User: The target is ribonuclease VapC: MGHVRPERTPGNTTRMMMLDTNFLIAVEQPGSDADLRLRSWLDDDRRIGVCSIVWTEYLCGPLSPVKISAADAMIRWKEPFVVSDAAIAARLFNASGRHRGTLTDCMIAAVAIRCSATLATLNVDDFRAFTAHGLKLA

The starting antibody Fv, numbered sequentially along each chain, is: VH: EVQLVESGGGLVQPGGSLRLSCAASGFHIEYHVFNWVRQAPGKGLEWVSYIINFIDYIYYADSVKGRFTISRDNAKNSLYLQMNSLRAEDTAVYYCARREKITNYSAVFAHWGQGTLVTVSS VL: DIQLTQSPSSLSASVGDRVTITCQASQDIDYDLNWYQQKPGKAPKLLIYDADYLHTGVPSRFSGSGSGTDFTFTISSLQPEDIATYYCQQEYSPRSWTFGGGTKVEIK

Backbone model:
């Protein structure tokens, strides 16, 4: 039985655009603000990715296998949520008032902070407080 | 099971036009990312264009911008490369290739067609 | 745009020889470098991805190494069927793929 080598992680993610779930859904609408912004980032040779939390939320939607495969092919980078992200996410949650239902956003922000990536979201106000903790917003 | 077949190559005069086809089988083109890559006789590989079919994002090499256009027909499961204002330096074998995700961070062009020859000559 | 410089442009070696080809990127491309083999009249075939991972079905005599700007492709024991041109190719840029100039390998 052979071993599968661990996949190689990116060494420099500072130019990565990480998409929030609502943004990823919105790019599917031709001509939307999200679509036009994504195209400008691709023109600027930016990496496009999601964290595993966002990918999970996307897959939970009522999607056809066609749409899942197409989105998967477009999004080259999928960044896992790891143990070191838990400390960052908890800090964000505690610092922002421990509001019920915000933990997922804290986890998404934590991955973006670890990667020094820029988060793209339609709900900028939900994430604005995290910029004091190192989050970059598009 | 995955196959790509290019066609439509031939002899054309400078300034002329030609349309290449890339017919896919074993998968649906609308789910995937493709390159067109060309190779002049006795020369190396040169990428021509890149398409993300999901959002119809297309990027062209500077050498072909404004002269080449990608389109697709999902019903025929085919991509097309419309080549206008052809020049002698466009003479090449043209390949289409599909990107395959291999890891969470990496994708490769592992599926290529056999190529179709375009000759631009007086 | 990212430039890839391969060396040498051609080489001749005997069956059983160790062959080494280099590829230098104009900027740090992490591990995002692939190697292709192209035999005359055929489409390119992927051999190595992410600098040093063998693609499925590729013989173990082929290997890659390196990161950043300097990459090496090695055939540990050249075989007659390895007559081909070898290309490095970068995937660091999400909008374009560039190839090295190629290295023609011949048997002497």
């Amino acid at each position: 039985m052979g071993h599968v080598r661990p996949e190689r992680t990116p060494g420099n993610t500072t130019r990565m655009m990480m998409l929030d779930t609502n943004f990823l859904i919105a790019v599917e609408q031709p001509g939307s603000d999200a679509d036009l912004r994504l195209r400008s980032w691709l023109d600027d040779d930016r990496r496009i990715g999601v964290c595993s939390i966002v990918w999970t939320e996307y897959l939970c939607g009522p999607l056809s296998p066609v749409k899942i495969s197409a989105a998967d092919a477009m999004i080259r980078w999928k960044e896992p949520f790891v143990v070191s992200d838990a400390a960052i996410a908890a800090r964000l949650f505690n610092a922002s008032g421990r509001h019920r239902g915000t933990l997922t956003d804290c986890m998404i922000a934590a991955v973006a902070i670890r990667c020094s990536a820029t988060l793209a979201t339609l709900n900028v106000d939900d994430f604005r407080a995290f910029t004091a903790h190192g989050l970059k917003l598009a | 099971e995955v196959q790509l077949v290019e066609s439509g190559g031939g002899l054309v005069q400078p300034g002329g036009s030609l349309r290449l086809s890339c017919a896919a089988s074993g998968f649906h083109i609308e789910y995937h990312v493709f390159n067109w890559v060309r190779q002049a006789p006795g020369k190396g590989l040169e990428w021509v264009s890149y398409i993300i079919n999901f959002i119809d994002y297309i990027y062209y090499a500077d050498s072909v911008k404004g002269r080449f256009t990608i389109s697709r027909d999902n019903a025929k499961n085919s991509l097309y490369l419309q080549m206008n204002s052809l020049r002698a330096e466009d003479t090449a074998v043209y390949y289409c290739a599909r990107r395959e995700k291999i890891t969470n961070y990496s994708a490769v062009f592992a599926h290529w067609g056999q190529g179709t020859l375009v000759t631009v000559s007086s | 745009d990212i430039q890839l410089t391969q060396s040498p442009s051609s080489l001749s070696a005997s069956v059983g020889d160790r062959v080494t080809i280099t590829c230098q990127a104009s900027q740090d491309i992490d591990y995002d470098l692939n190697w292709y083999q192209q035999k005359p009249g055929k489409a390119p075939k992927l051999l190595i991805y992410d600098a040093d991972y063998l693609h499925t079905g590729v013989p173990s005599r082929f290997s890659g190494s390196g990161s950043g700007t300097d990459f090496t492709f090695t055939i540990s024991s050249l075989q007659p069927e390895d007559i081909a041109t070898y290309y490095c190719q970068q995937e660091y840029s999400p909008r374009s793929w560039t190839f090295g100039g190629g290295t023609k390998v011949e048997i002497k």

All structures and binding outcomes here are computed, not measured.

Should heavy Phe54 to Leu, heavy Tyr57 to Leu and light Tyr53 to Asn be avoided in combination?

Expert: Yes, predicted binding drops sharply. Leu54 keeps the old contacts, but Leu57 cannot hydrogen-bond to target Asp43, and Asn53 loses the ring lying against target Arg5 and Arg8. No single replacement can be blamed.

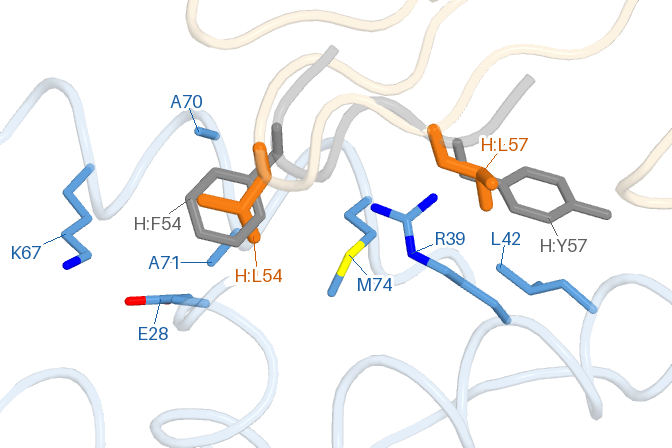
Heavy Phe54 to Leu and Tyr57 to Leu near target Arg39, Leu42 and Met74, with old side chains gray, new ones orange and target residues blue. Each close-up shows one of several predicted models, with close polar atoms joined by dashes; some don't hold up in repeat predictions, and the text doesn't count them.

User: True or false: heavy Phe54 to Tyr with heavy Ser106 to Leu weakens binding.

Expert: False; predicted binding barely shifts, and neither is kept. Tyr54 adds a hydrogen bond to target Glu28, while position 106 still only grazes target Arg76.

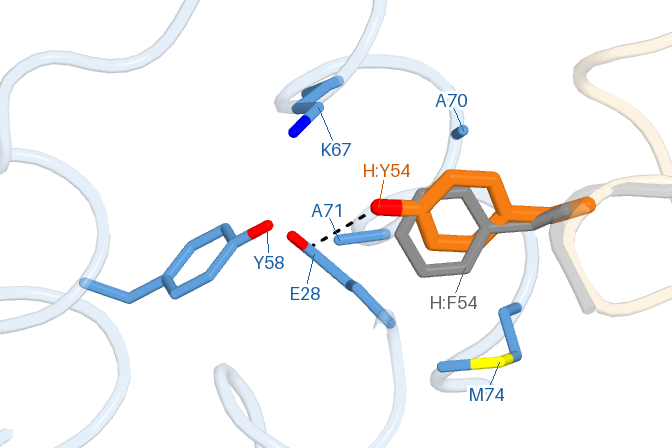
Heavy Phe54 to Tyr near target Glu28, Ala70 and Met74.

User: Tell me whether a mutant with heavy Asp56 to Gln, light Glu91 to Gly and light Tyr92 to Leu gains or loses affinity.

Expert: It loses predicted affinity. Gln56 and Leu92 preserve contact with target Arg39 and Arg47, respectively. Gly91 gives up a salt bridge to target Arg76, a plausible cost.

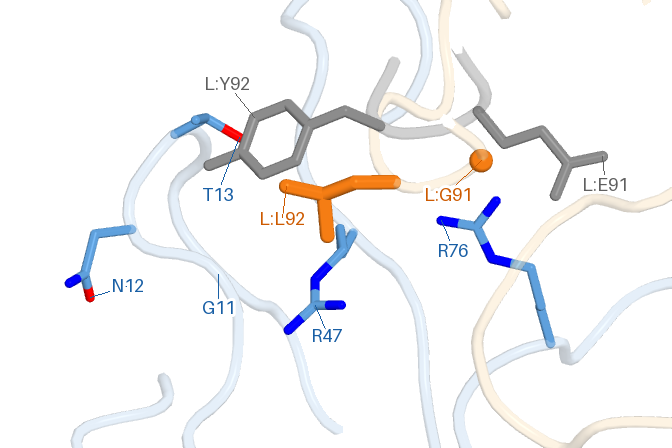
Light Glu91 to Gly and Tyr92 to Leu near target Arg47 and Arg76.

User: Would you expect heavy Asp56 to Gln, Lys101 to Tyr and Asn104 to Gln to destabilise the complex?

Expert: Yes, it is predicted to be less stable. Tyr101 trades target Asp72 for Ala73 and Arg76. Gln56 loses its backbone bond to target Arg39, and the longer Gln104 loses the hydrogen bonds to target Glu7 and Lys78.

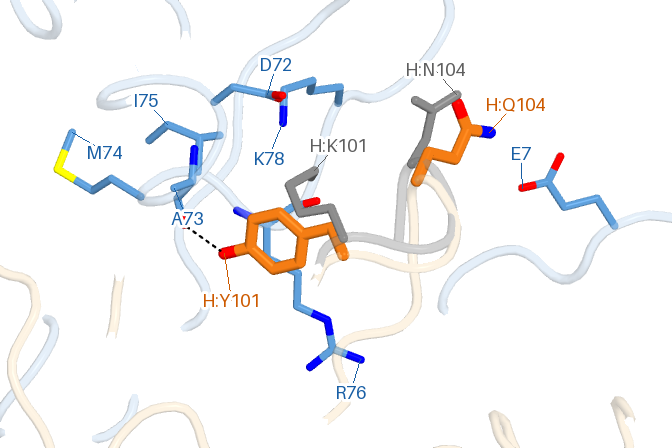
Heavy Lys101 to Tyr and Asn104 to Gln near target Glu7, Ala73 and Lys78.

User: Is binding lower or higher after heavy Tyr57 to Lys and Tyr105 to Glu?

Expert: Far lower in the prediction, and the mutant cannot be placed reliably, so its contacts are unknown. The original Tyr57 rests on target Arg39 and Leu42, and Tyr105 on target Glu7 through Pro10, Trp77 and Glu79. Charged side chains may substitute poorly for those rings.

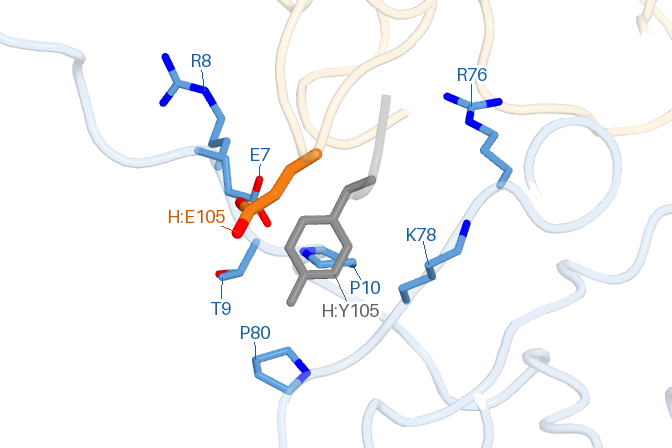
Heavy Tyr105 to Glu, overlaid on the earlier pose, near target Glu7, Arg8 and Pro10.

User: Is a mutant with heavy Asp56 to Ser and Asn104 to Leu expected to keep, gain or lose binding?

Expert: It is expected to lose binding. Ser56 retains the backbone bond to target Arg39. Leu104 lacks the amide that bonds to target Glu7 and also loses backbone pairing with target Lys78, which may loosen the loop.

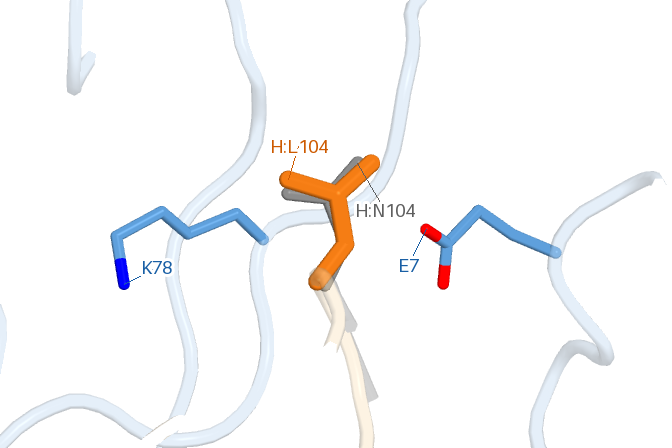
Heavy Asn104 to Leu near target Glu7 and Lys78.

User: Should heavy Val33 to Thr, heavy Arg99 to Phe and light Tyr92 to Asp be avoided together?

Expert: Yes, modelled binding drops. Asp92 forms a salt bridge with target Arg47, but Thr33 and Phe99 lose touch with target Ala73, and heavy Thr103 and Asn104 lose contacts with target Glu7.

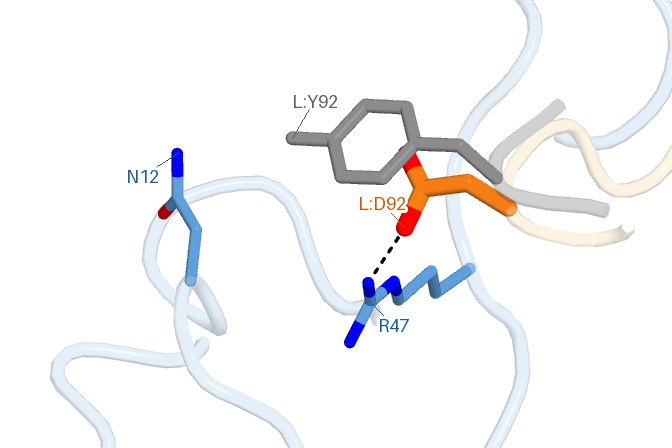
Light Tyr92 to Asp near target Asn12 and Arg47.

User: True or false: heavy Asn104 to Tyr with light Tyr92 to Arg and light Arg95 to Ser weakens binding.

Expert: True, it is predicted to be much weaker. Tyr104 loses the hydrogen bonds to target Glu7, Arg92 puts positive charge beside target Arg47, and Ser95 forfeits the salt bridge to target Asp45. Each could contribute.

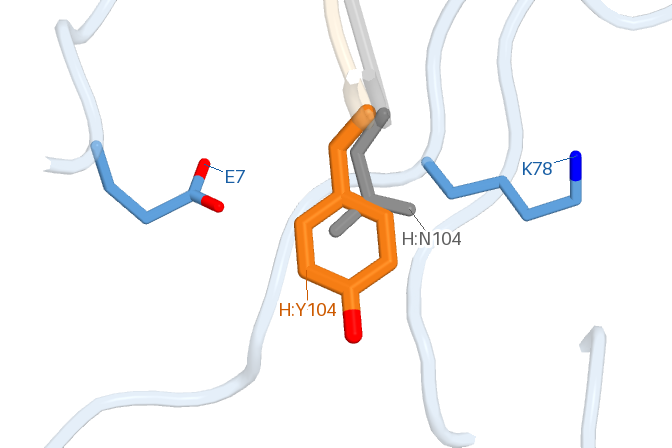
Heavy Asn104 to Tyr near target Glu7 and Lys78.

User: Tell me whether heavy Tyr31 to Glu with heavy Phe54 to Leu gains or loses affinity.

Expert: It gains predicted affinity and becomes the best design so far, so both carry forward. Glu31 still lies against target Val66 and Ser69. Leu54 keeps target Glu28, Ala70 and Met74 and adds Ala71. Branching may suit this largely nonpolar helical surface, though neither replacement is tested alone.

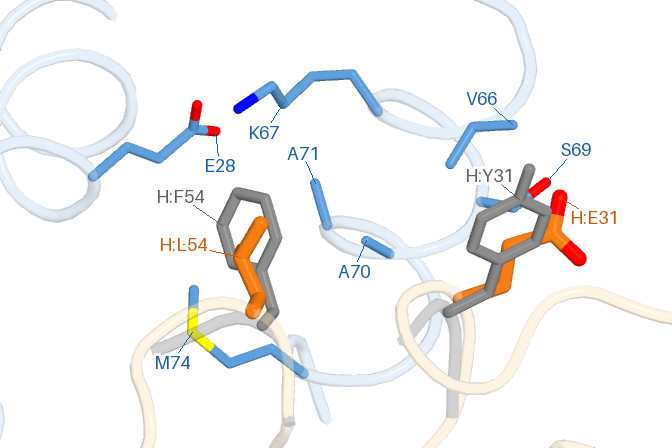
Heavy Tyr31 to Glu and Phe54 to Leu near target Val66, Ala71 and Met74.

User: Would you expect light Asp32 to Tyr and Asp52 to His to destabilise the complex?

Expert: No, computed stability stays about the same, and neither is kept. Salt bridges to target Arg47, Arg5 and Arg8 vanish, while Tyr32 hydrogen-bonds to target Trp77. The contacts do not readily explain this tolerance.

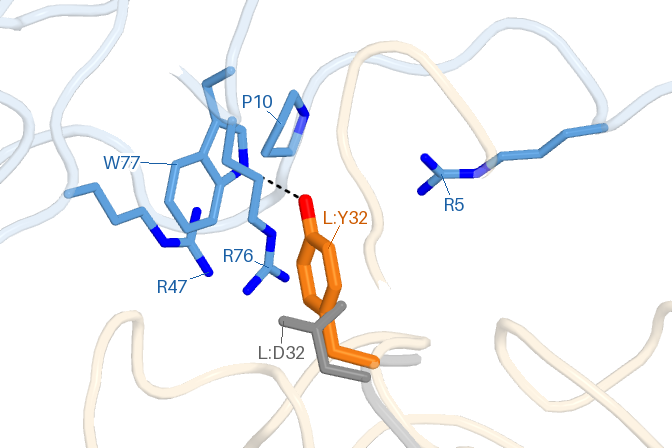
Light Asp32 to Tyr near target Arg47 and Trp77.

User: Is binding lower or higher after heavy Ile52 to Arg, heavy Tyr57 to Ser and light Tyr92 to Trp?

Expert: Predicted binding is much lower. Arg52 leaves target Met74 for Leu42, bringing charge to a nonpolar patch, and the small Ser57 scarcely reaches target Arg39 and Leu42. Added contact from Trp92 to target Asp45 and Arg47 apparently cannot compensate.

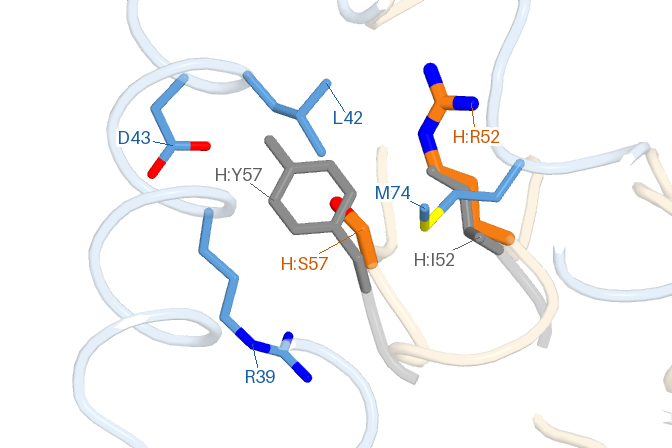
Heavy Ile52 to Arg and Tyr57 to Ser near target Arg39, Leu42 and Met74.

User: Is a mutant with heavy Asp56 to Asn, light Tyr53 to Ser and light Pro94 to Ser expected to keep, gain or lose binding?

Expert: It is expected to keep it, but is not adopted. Asn56 preserves the backbone bond to target Arg39. Ser53 lets go of target Arg5, Pro6 and Arg8, perhaps offset by new hydrogen bonds from Ser94 to target Asp45 and Arg46.

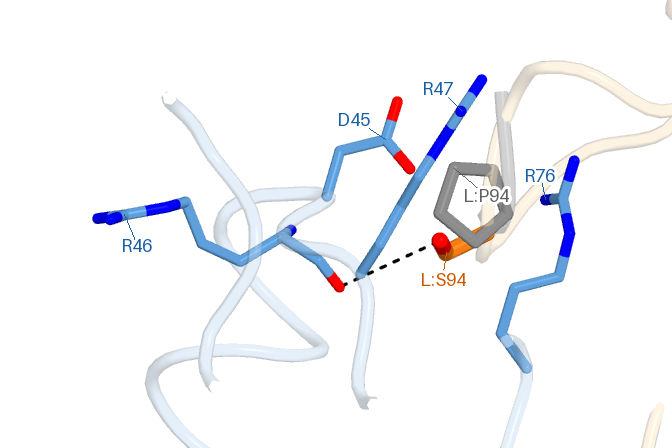
Light Pro94 to Ser near target Asp45 and Arg46.

User: Should heavy Tyr57 to Leu, heavy Lys101 to Arg and light Pro94 to Ser be avoided together?

Expert: Not necessarily; predicted binding is similar, so the best design so far stands. Leu57 still covers target Arg39 and Leu42, while heavy Tyr59 takes over bonding to target Asp43. Arg101 adds contact with target Lys78, and Ser94 bonds to target Asp45.

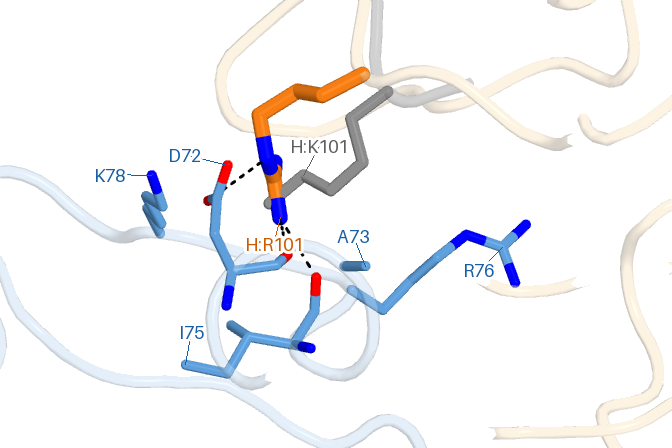
Heavy Lys101 to Arg near target Asp72, Ile75 and Lys78.

User: True or false: heavy Val33 to Ile, Lys101 to Arg and Ala110 to Val together weaken binding.

Expert: False, predicted binding strengthens, and all three carry forward. Arg101 keeps the salt bridge to target Asp72 and also leans on target Lys78. Ile33 stays against target Ala73, and Val110 makes no lasting target contact. Arg101 also appears in the preceding neutral mutant, so the source of the gain is unclear.

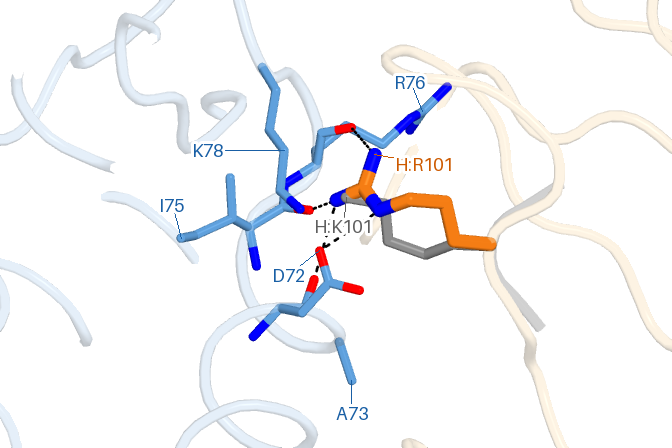
Heavy Lys101 to Arg near target Asp72, Ala73 and Lys78.

User: Tell me whether heavy Tyr57 to Thr with heavy Asn104 to Phe gains or loses affinity.

Expert: It loses a great deal of predicted affinity. Thr57 bonds to target Arg39 but abandons Leu42 and Asp43. Phe104 keeps the backbone bonds and reaches target Pro80, yet its ring cannot replace the amide's hydrogen bond to target Glu7.

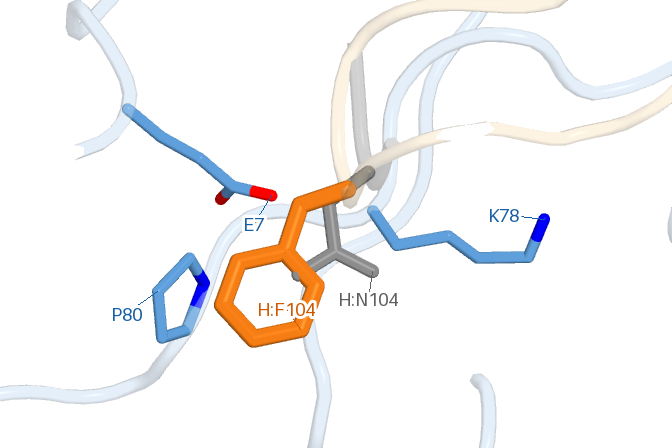
Heavy Asn104 to Phe near target Glu7, Lys78 and Pro80.

User: Would you expect heavy His32 to Ile and light Tyr53 to Glu to destabilise the complex?

Expert: Yes, modelled stability falls. Position 32 only brushes target Ala73 either way. Glu53 swaps broad contact along target Arg5 through Arg8 for a salt bridge to Arg5, possibly a poor exchange.

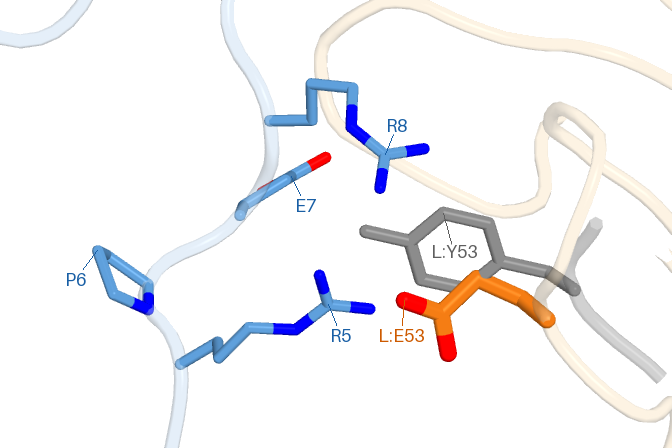
Light Tyr53 to Glu near target Arg5 through Arg8.

User: Which design is best overall, and what does this target want?

Expert: The best carries heavy Tyr31 to Glu, Val33 to Ile, Phe54 to Leu, Lys101 to Arg and Ala110 to Val, and is predicted to bind far better than the start: VH: EVQLVESGGGLVQPGGSLRLSCAASGFHIEEHIFNWVRQAPGKGLEWVSYIINLIDYIYYADSVKGRFTISRDNAKNSLYLQMNSLRAEDTAVYYCARRERITNYSAVFVHWGQGTLVTVSS VL: DIQLTQSPSSLSASVGDRVTITCQASQDIDYDLNWYQQKPGKAPKLLIYDADYLHTGVPSRFSGSGSGTDFTFTISSLQPEDIATYYCQQEYSPRSWTFGGGTKVEIK

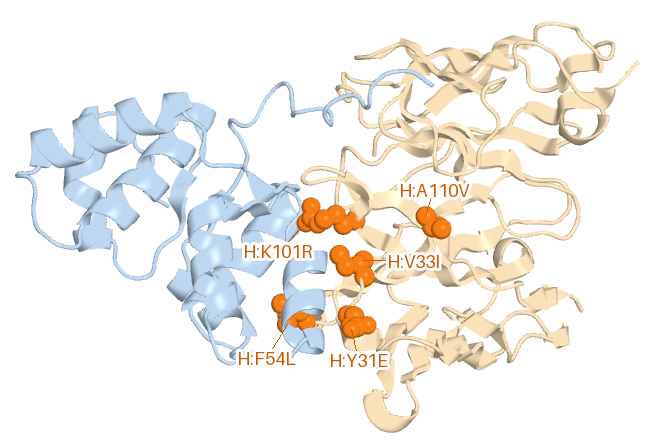
The final complex, with the target pale blue, the binder pale orange and side chains changed from the start as orange spheres.

Every mutant combines replacements, so individual preferences are inferences. On the heavy chain, the predictions favor a short amide at 104, bonding to target Glu7 and pairing through its backbone with Lys78; every mutant replacing Asn104 fares worse. They also favor Tyr105 against target Pro10 and Trp77, and a positive residue at 101 facing target Asp72. Nonpolar side chains suit heavy 33, 52 and 54 around target Ala70 through Met74. Heavy 57 appears to need bulk against target Arg39 and Leu42: Leu is tolerated in one of its two combinations, whereas Lys, Ser and Thr accompany large predicted losses.

On the light chain, the predictions favor keeping Glu91 near target Arg76, Arg95 near target Asp45 and Tyr53 along target Arg5 through Arg8, although Ser53 is tolerated in one combination. They caution against arginine at heavy 52 or light 92, and against assuming that a new salt bridge will improve binding.